# Reshaping a minibinder for a MarR family regulator

Our target is a DNA-binding MarR family transcriptional regulator from Parvularcula.

Target sequence: MEVDGKERQAQGVAQILTQLSRQVLEKREVDDLHAVQWSALRYFQRAGRRASTVMGLSRYLGNTTGSASRTAKSLLDRGLIRGEPARHDGRSVLFSLTKAGQAALQRDPLLDVVAALSVLESDELALLGDLLDKVQVAMTEARNGAV

Starting binder: MSEFFNLFSYNKENFFDDAYDYLKELGKENEELAEYLYDLAEHFRDFKDDAGGRFMLRFYALFLLEEIGDDDEEFAEELKEKLIELAQ

Modelled complex:
Amino acid sequence: MEVDGKERQAQGVAQILTQLSRQVLEKREVDDLHAVQWSALRYFQRAGRRASTVMGLSRYLGNTTGSASRTAKSLLDRGLIRGEPARHDGRSVLFSLTKAGQAALQRDPLLDVVAALSVLESDELALLGDLLDKVQVAMTEARNGAV
Amino acid sequence: MSEFFNLFSYNKENFFDDAYDYLKELGKENEELAEYLYDLAEHFRDFKDDAGGRFMLRFYALFLLEEIGDDDEEFAEELKEKLIELAQ
């Protein structure tokens, strides 16, 4: 029963994670940005300079370069990011946040989740982050191993 | 792939600091790749206590290794092996 009990616990945790994700996604009305556009802004805020491309975004989001390109174009059209040609490759564009993009992230719907996480102590937050990272790595490896 | 992708899951404090130091020194020795190596080093320093940042770091490091490997496969493999060594 211990194996069955662990599986039941994992099922319960997975359902909680799904519900929390839905609650965040359903708050996407801030600044008329959709969930994927918020994800792209967060990506360009933190990604390394050379990875701040449509290809890097596509790998991060797990979608096609065409989809990532449309997301980046939407952010460009809104003035939230800007692009410059990569020096070594005239076809690649490197993106960065504008001041408007940085300001938009101060209203990121994810901040409500950040505030809710403040009920945890610092060591609990660190542990939670590490545990979720382990799960995320396992999911990514399973997807890549199937390919 | 699995062992490299797992590098960034450890809470081993020395790994991120050691990787930072290694990449900074390597950038001094390789001017052509210095910008890549310094940028990667800064991410190891900035995100050692940040699981979300560590996830981004994996994709950035994989991207960088692919870029470097297109020009110098042996250098990219040596870099990958050294990072794995530092994580142990």
């Amino acid at each position: 029963m211990e194996v069955d009990g662990k599986e039941r616990q994992a099922q319960g945790v997975a359902q909680i994670l799904t519900q929390l994700s839905r609650q965040v996604l359903e708050k996407r009305e801030v600044d008329d940005l959709h969930a994927v556009q918020w994800s792209a802004l967060r990506y360009f805020q933190r990604a390394g300079r050379r990875a701040s491309t449509v290809m890097g975004l596509s790998r991060y989001l797990g979608n096609t370069t065409g989809s990532a390109s449309r997301t980046a174009k939407s952010l460009l059209d809104r003035g939230l990011i800007r692009g410059e040609p990569a020096r070594h490759d005239g076809r690649s564009v490197l993106f960065s946040l504008t001041k408007a993009g940085q300001a938009a992230l101060q209203r990121d719907p994810l901040l409500d989740v950040v505030a809710a996480l403040s009920v945890l102590e610092s060591d609990e937050l660190a542990l939670l982050g590490d545990l979720l990272d382990k799960v995320q790595v396992a999911m990514t490896e399973a997807r890549n191993g199937a390919v | 792939m699995s062992e490299f992708f797992n590098l960034f899951s450890y809470n081993k404090e020395n790994f991120f600091d050691d990787a930072y130091d290694y990449l900074k020194e390597l950038g001094k020795e390789n001017e052509e790749l210095a910008e890549y190596l310094y940028d990667l080093a800064e991410h190891f320093r900035d995100f050692k206590d940040d699981a979300g940042g560590r996830f981004m770091l994996r994709f950035y490091a994989l991207f960088l290794l692919e870029e470097i490997g297109d020009d110098d496969e042996e250098f990219a493999e040596e870099l990958k092996e050294k990072l794995i060594e530092l994580a142990q």

Every structure and binding outcome here is a computational prediction, and none comes from an assay.

## The helical face and its loop

Trial 1 is F5→L + N6→R + Y60→L. In binder helix 1, F5 rests on target V137 and T140, and N6 hydrogen-bonds to target E141; in helix 4, Y60 covers target G48, R50 and A51. When this is modeled, the complex is greatly destabilized. No reliable pose emerges to explain why, and the start remains our parent sequence, the design we build on.

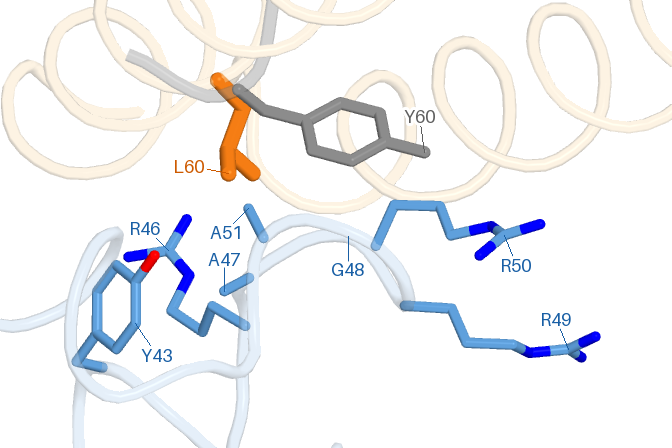
Binder Y60→L, laid onto the parent's pose near target G48, R50 and A51, with the old side chain gray, the new one orange and the target blue. The close-ups each come from a single predicted structure, whose polar contacts are dashed; the description keeps to bonds found in a majority of the models.

Trial 2 is S9→R + E35→D + Y60→S. Besides changing that tyrosine, it replaces S9, which grazes target D133 and V137, and helix 3's E35, salt-bridged to target R49. The variant behaves in prediction much like the parent sequence. R9 reaches target K134, while D35 and S60 hardly make contact. New hydrogen bonds from binder D39 and H43 to the target backbone may compensate.

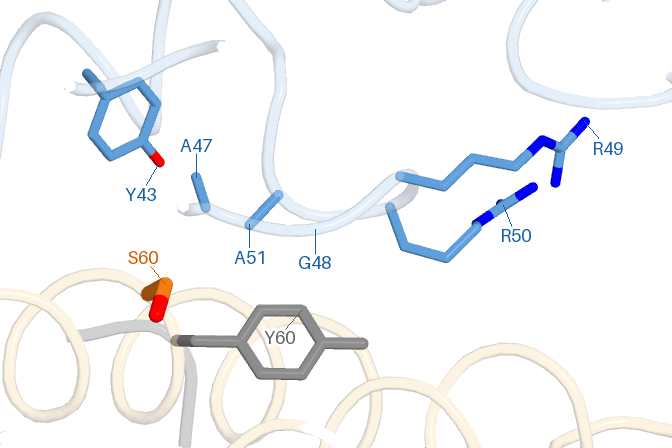
Binder Y60→S near target Y43, A47 and A51.

Trial 3, F5→E + E35→Q + F63→L, revisits two of those contacts and adds helix 4's F63, which lies against target R50, A51 and M55. It is worth a look, because it impairs predicted binding. The pose is uncertain, though lost aromatic packing could contribute.

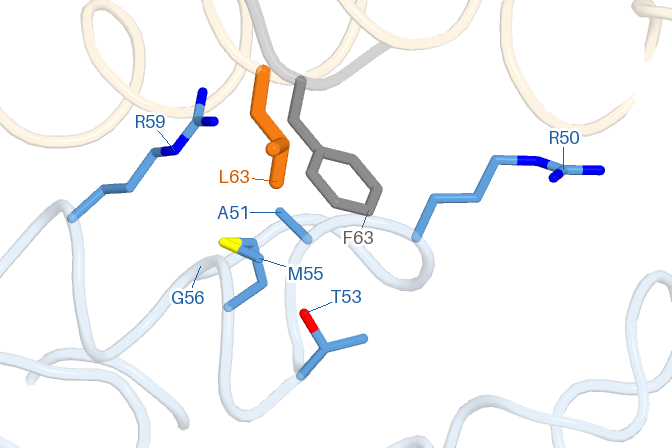
Binder F63→L near target R50, A51 and M55.

Trial 4, D50→Y + G52→Y, takes us into a binder loop, where D50 pairs with target R46 and G52 just brushes it. Once modeled, the complex is destabilized. Two bulky rings may strain the loop, but we have no dependable structure to check.

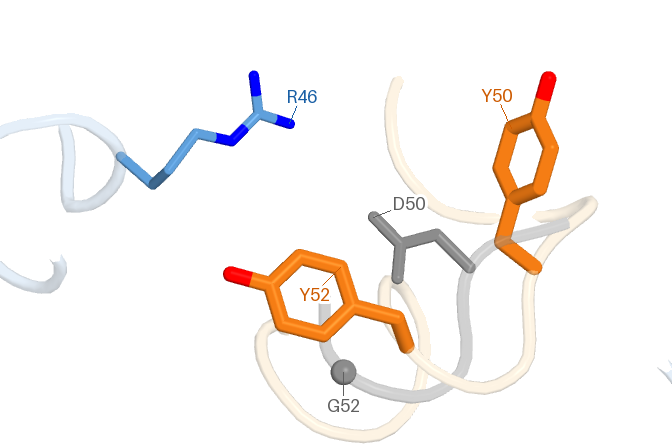
Binder D50→Y + G52→Y beside target R46.

Trial 5 is D39→E + F55→W + R58→V. D39, in helix 3, hydrogen-bonds to the backbone of target R49. In helix 4, F55 sits against target Y60 and Q136, and R58 pairs with target D133. The variant comes out as a severely compromised binder in prediction. Valine cannot keep that salt bridge, but the pose is unresolved and no mutation can be singled out.

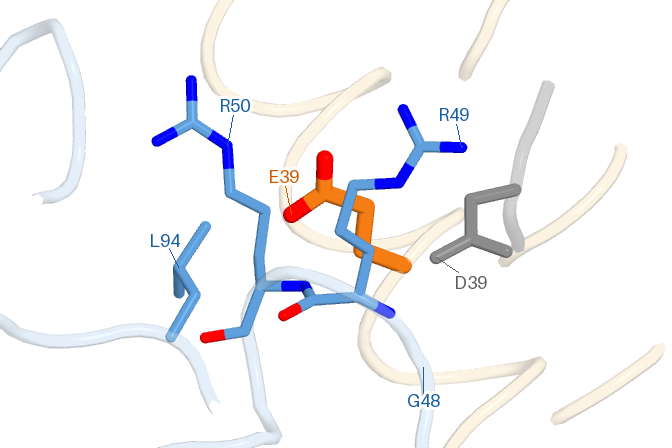
Binder D39→E, laid onto the parent's pose near target G48, R49 and R50.

Trial 6, R58→K + E66→N, alters two helix 4 salt bridges, to target D133 and R59 respectively. It deserves attention because it weakens predicted binding. Lysine is shorter and asparagine uncharged, so charge pairing may suffer, although the model settles on no clear arrangement.

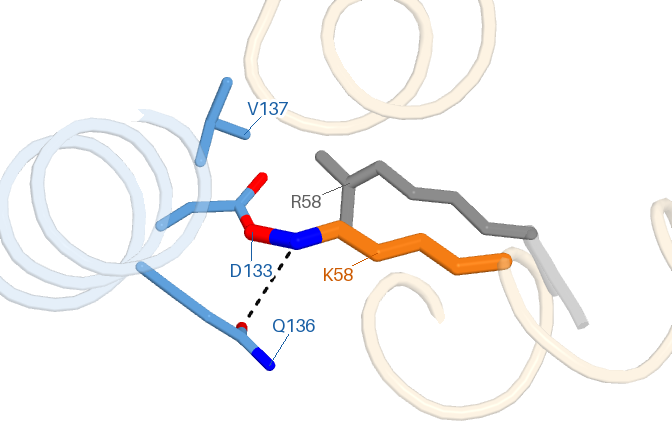
Binder R58→K near target D133, Q136 and V137.

Trial 7, N6→R + F55→I + E66→D, changes the partners of target E141, Y60, Q136 and R59. When we model it, the complex is strongly destabilized, with no trustworthy contacts to explain the loss.

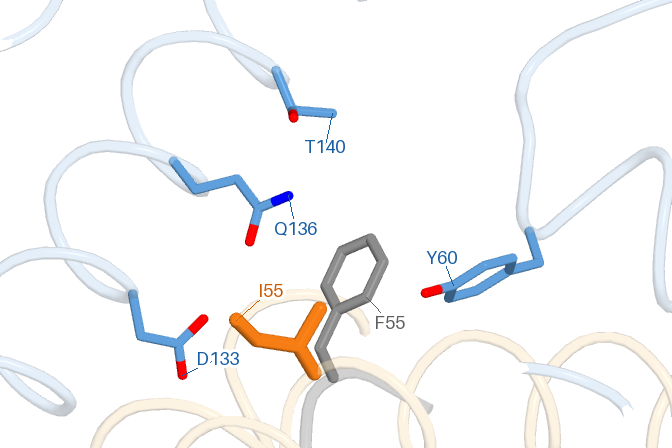
Binder F55→I near target Y60 and Q136.

## The target surface from Y43 to Y60

Trial 8 is D39→E + F63→Y. Recall that D39 holds the backbone of target R49, and F63 covers target R50, A51 and M55. This variant behaves as a greatly improved binder in prediction and becomes the parent sequence.

E39 now hydrogen-bonds to the backbone of target R49, R50 and A51. Y63 lies against target A51, T53, M55 and G56, and hydrogen-bonds to that threonine. Plausibly, the longer acid reaches the backbone better, while tyrosine adds a polar anchor without surrendering the ring. We cannot divide the credit.

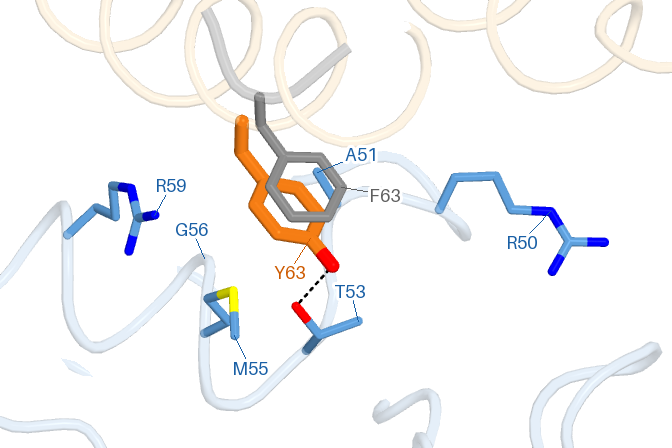
Binder F63→Y near target A51, T53, M55 and G56.

Trial 9 is M56→F + L62→I, both in helix 4. M56 now touches target Y43 and Y60; L62 has no lasting contact. The pair is instructive because it sharply impairs predicted binding. F56 adds contacts with target R46 and A47, and I62 skims target R59, so the contacts alone don't explain the drop.

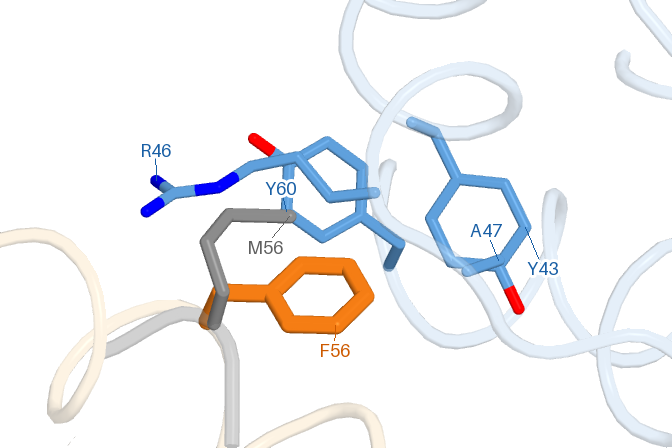
Binder M56→F among target Y43, R46, A47 and Y60.

Trial 10 is F5→I + F55→H + M56→F. F5 now lacks a steady partner, while F55 and M56 share target Y60. On modeling, the complex is heavily destabilized. H55 hydrogen-bonds to target Q136 but leaves target Y60, and binder Y60 loses its bond to the backbone of target Y43. Perhaps helix 4 seats less well.

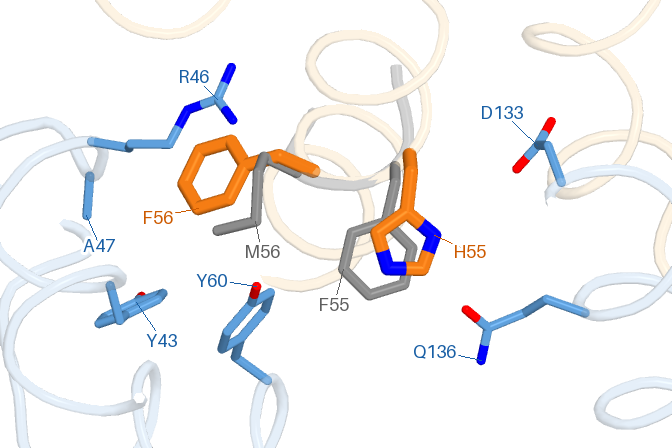
Binder M56→F + F55→H near target Y43, Y60 and Q136.

Trial 11, F47→N + M56→F, changes that methionine along with a helix 3 ring resting on target R46. The variant is predicted to be a compromised binder. N47 hydrogen-bonds to that arginine, which may not repay the lost packing, and F56 touches target R46 and Y60 but misses target Y43.

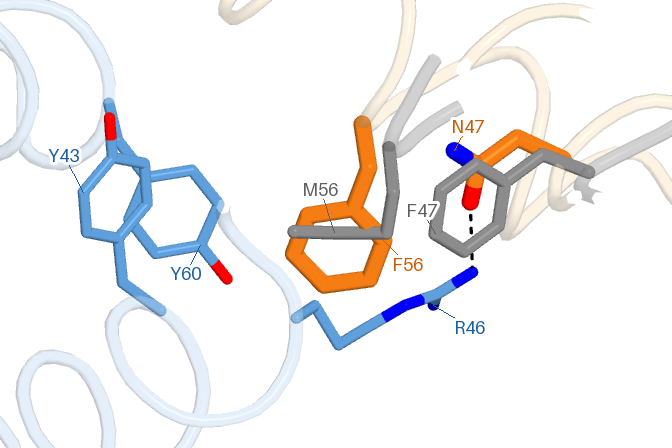
Binder M56→F + F47→N near target Y43, R46 and Y60.

## The charged flanks

Trial 12 is Y10→W + E35→Y. Loop residue Y10 has no regular partner, and E35 now pairs with target R50. This one merits a look because it badly impairs predicted binding. W10 stays disengaged, while Y35 trades the salt bridge for contact with target H88. An acid may suit this arginine-rich spot, as in trial 2, though tryptophan could also disturb the binder's fold.

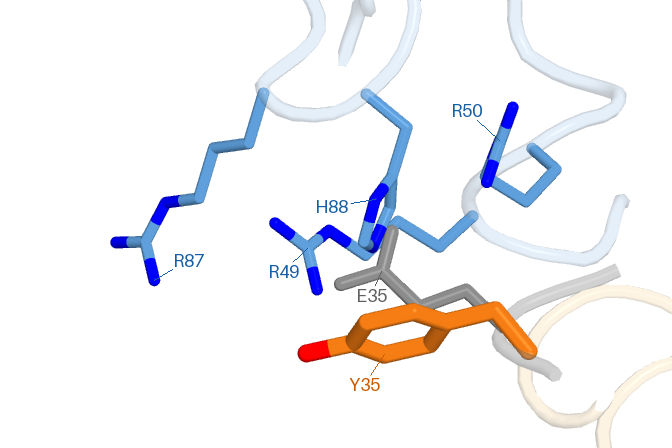
Binder E35→Y near target R49, R50 and H88.

Trial 13 is N6→R + N11→K. N6 hydrogen-bonds to target E141, and loop residue N11 has no persistent contact. When these are modeled, the complex is essentially unaffected, so we keep the parent sequence. R6 and K11 form salt bridges with target E141 and D130, but exposure to water and repulsion from target K134 may cancel the benefit.

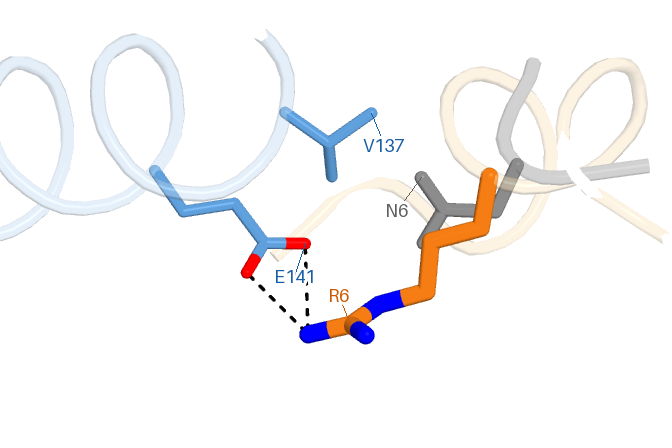
Binder N6→R near target V137 and E141.

Trial 14, N6→R + N11→K + M56→F, repeats that pair and replaces the methionine touching target Y43 and Y60. The variant behaves as a weaker binder in prediction. Both new salt bridges form, while F56 exchanges target Y43 for target R46. Comparison with trial 13 isolates M56→F as the cost; a rigid ring probably fits these surroundings less well than flexible methionine.

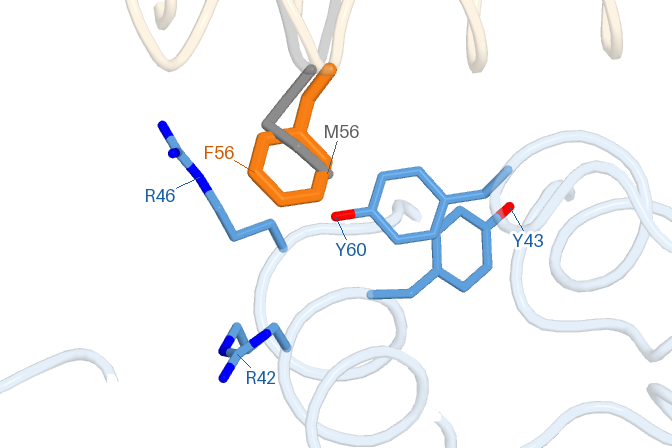
Binder M56→F near target Y43, R46 and Y60.

## Around target Y60 and R46

Trial 15 is N6→R + F55→H + F59→S. N6 holds target E141, F55 meets target Y60 and Q136, and F59, also in helix 4, covers target R59 and Y60. It is worth examining because it improves predicted binding, and it becomes the parent sequence.

R6 forms a salt bridge with target E141. H55 keeps both packing partners and hydrogen-bonds to the backbone of target Y60, a residue S59 still touches. Since H55 lacked that bond in trial 10, the small serine may let it settle differently, but no variant isolates this.

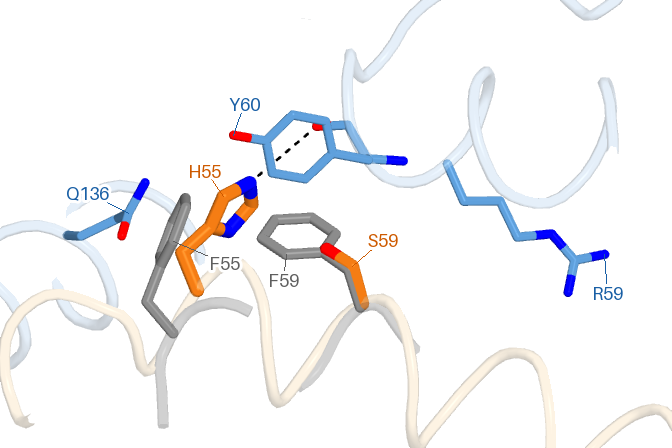
Binder F55→H + F59→S near target R59, Y60 and Q136.

Trial 16 is R45→K + F47→N, both in helix 3. R45 has no steady partner, and F47 leans on target R46. When the pair is modeled, the complex is greatly destabilized. K45 remains disengaged, N47 again hydrogen-bonds to target R46, and H55 loses its backbone bond. Together with trial 11, this suggests that the target arginine prefers a ring to lie against, though F47→N never appears alone.

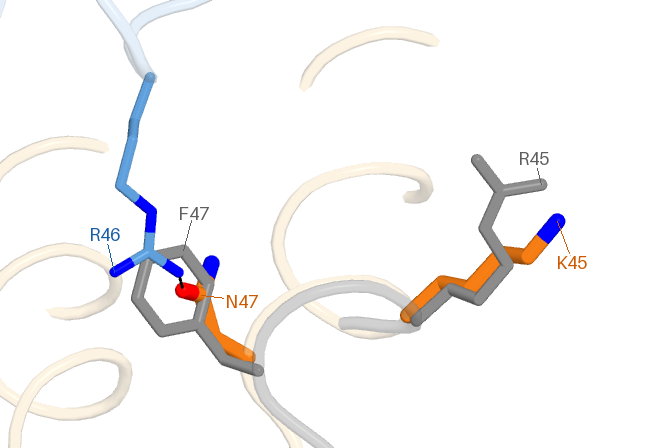
Binder F47→N + R45→K with target R46.

Trial 17 is L7→I + M56→F + Y60→V. Helix 1's L7 has no stable contact, M56 touches target R46 and Y60, and binder Y60 lies across target Y43, R46 and A47, with backbone hydrogen bonds. In prediction, the variant is about equivalent to the parent sequence, which stays. V60 retains only target Y43, while F56 spreads over target Y43, R46, A47 and Y60. Shrinking position 60 may make room for the phenylalanine.

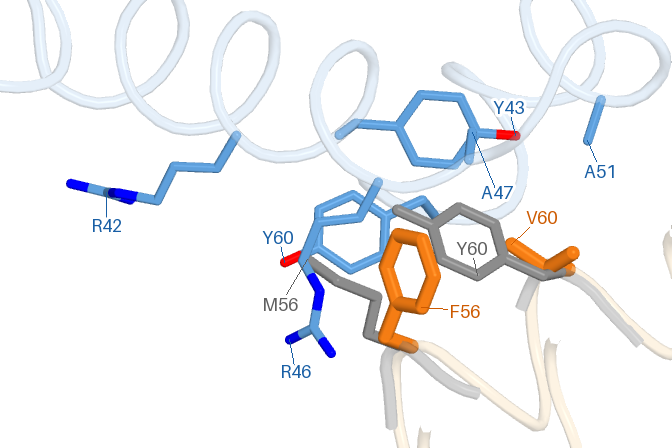
Binder Y60→V + M56→F near target Y43, R46, A47 and Y60.

## The whole interface

The best design comes from trial 15. It carries N6→R + D39→E + F55→H + F59→S + F63→Y and is predicted to bind far better than the start, in a well-defined pose.

Final binder: MSEFFRLFSYNKENFFDDAYDYLKELGKENEELAEYLYELAEHFRDFKDDAGGRHMLRSYALYLLEEIGDDDEEFAEELKEKLIELAQ

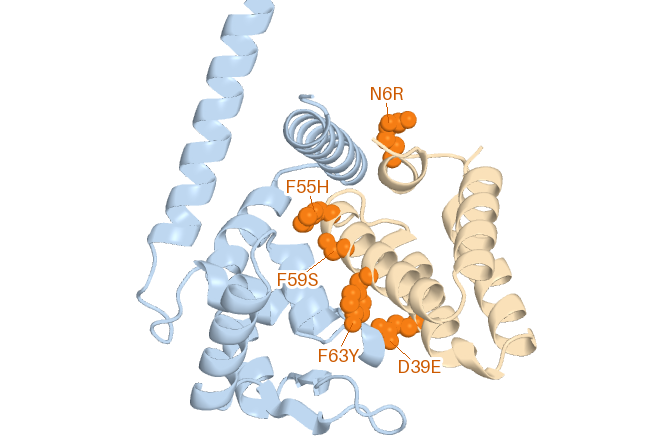
The final complex, with the target pale blue, the binder pale orange and side chains that differ from the start as orange spheres.

So what does this target want? The predictions most strongly favor a pair: glutamate at binder position 39, reaching the backbone of target R49 to A51, and tyrosine at 63, bonding to target T53. They also favor, as a group, histidine at 55 and a small serine at 59 against target Y60, with arginine at 6 facing target E141.

Around these, the favored designs keep an aromatic ring at 47, flexible methionine at 56, and complementary charges: E35 for target R49 and R50, R54 and R58 for target D130 and D133, and E66 for target R59.

The predictions argue against phenylalanine at 56 while the binder retains Y60 and, less directly, against losing the ring at 47 or the charges at 35, 58 and 66. Extra contacts alone do not guarantee better predicted binding; each side chain apparently has to suit its neighbors too.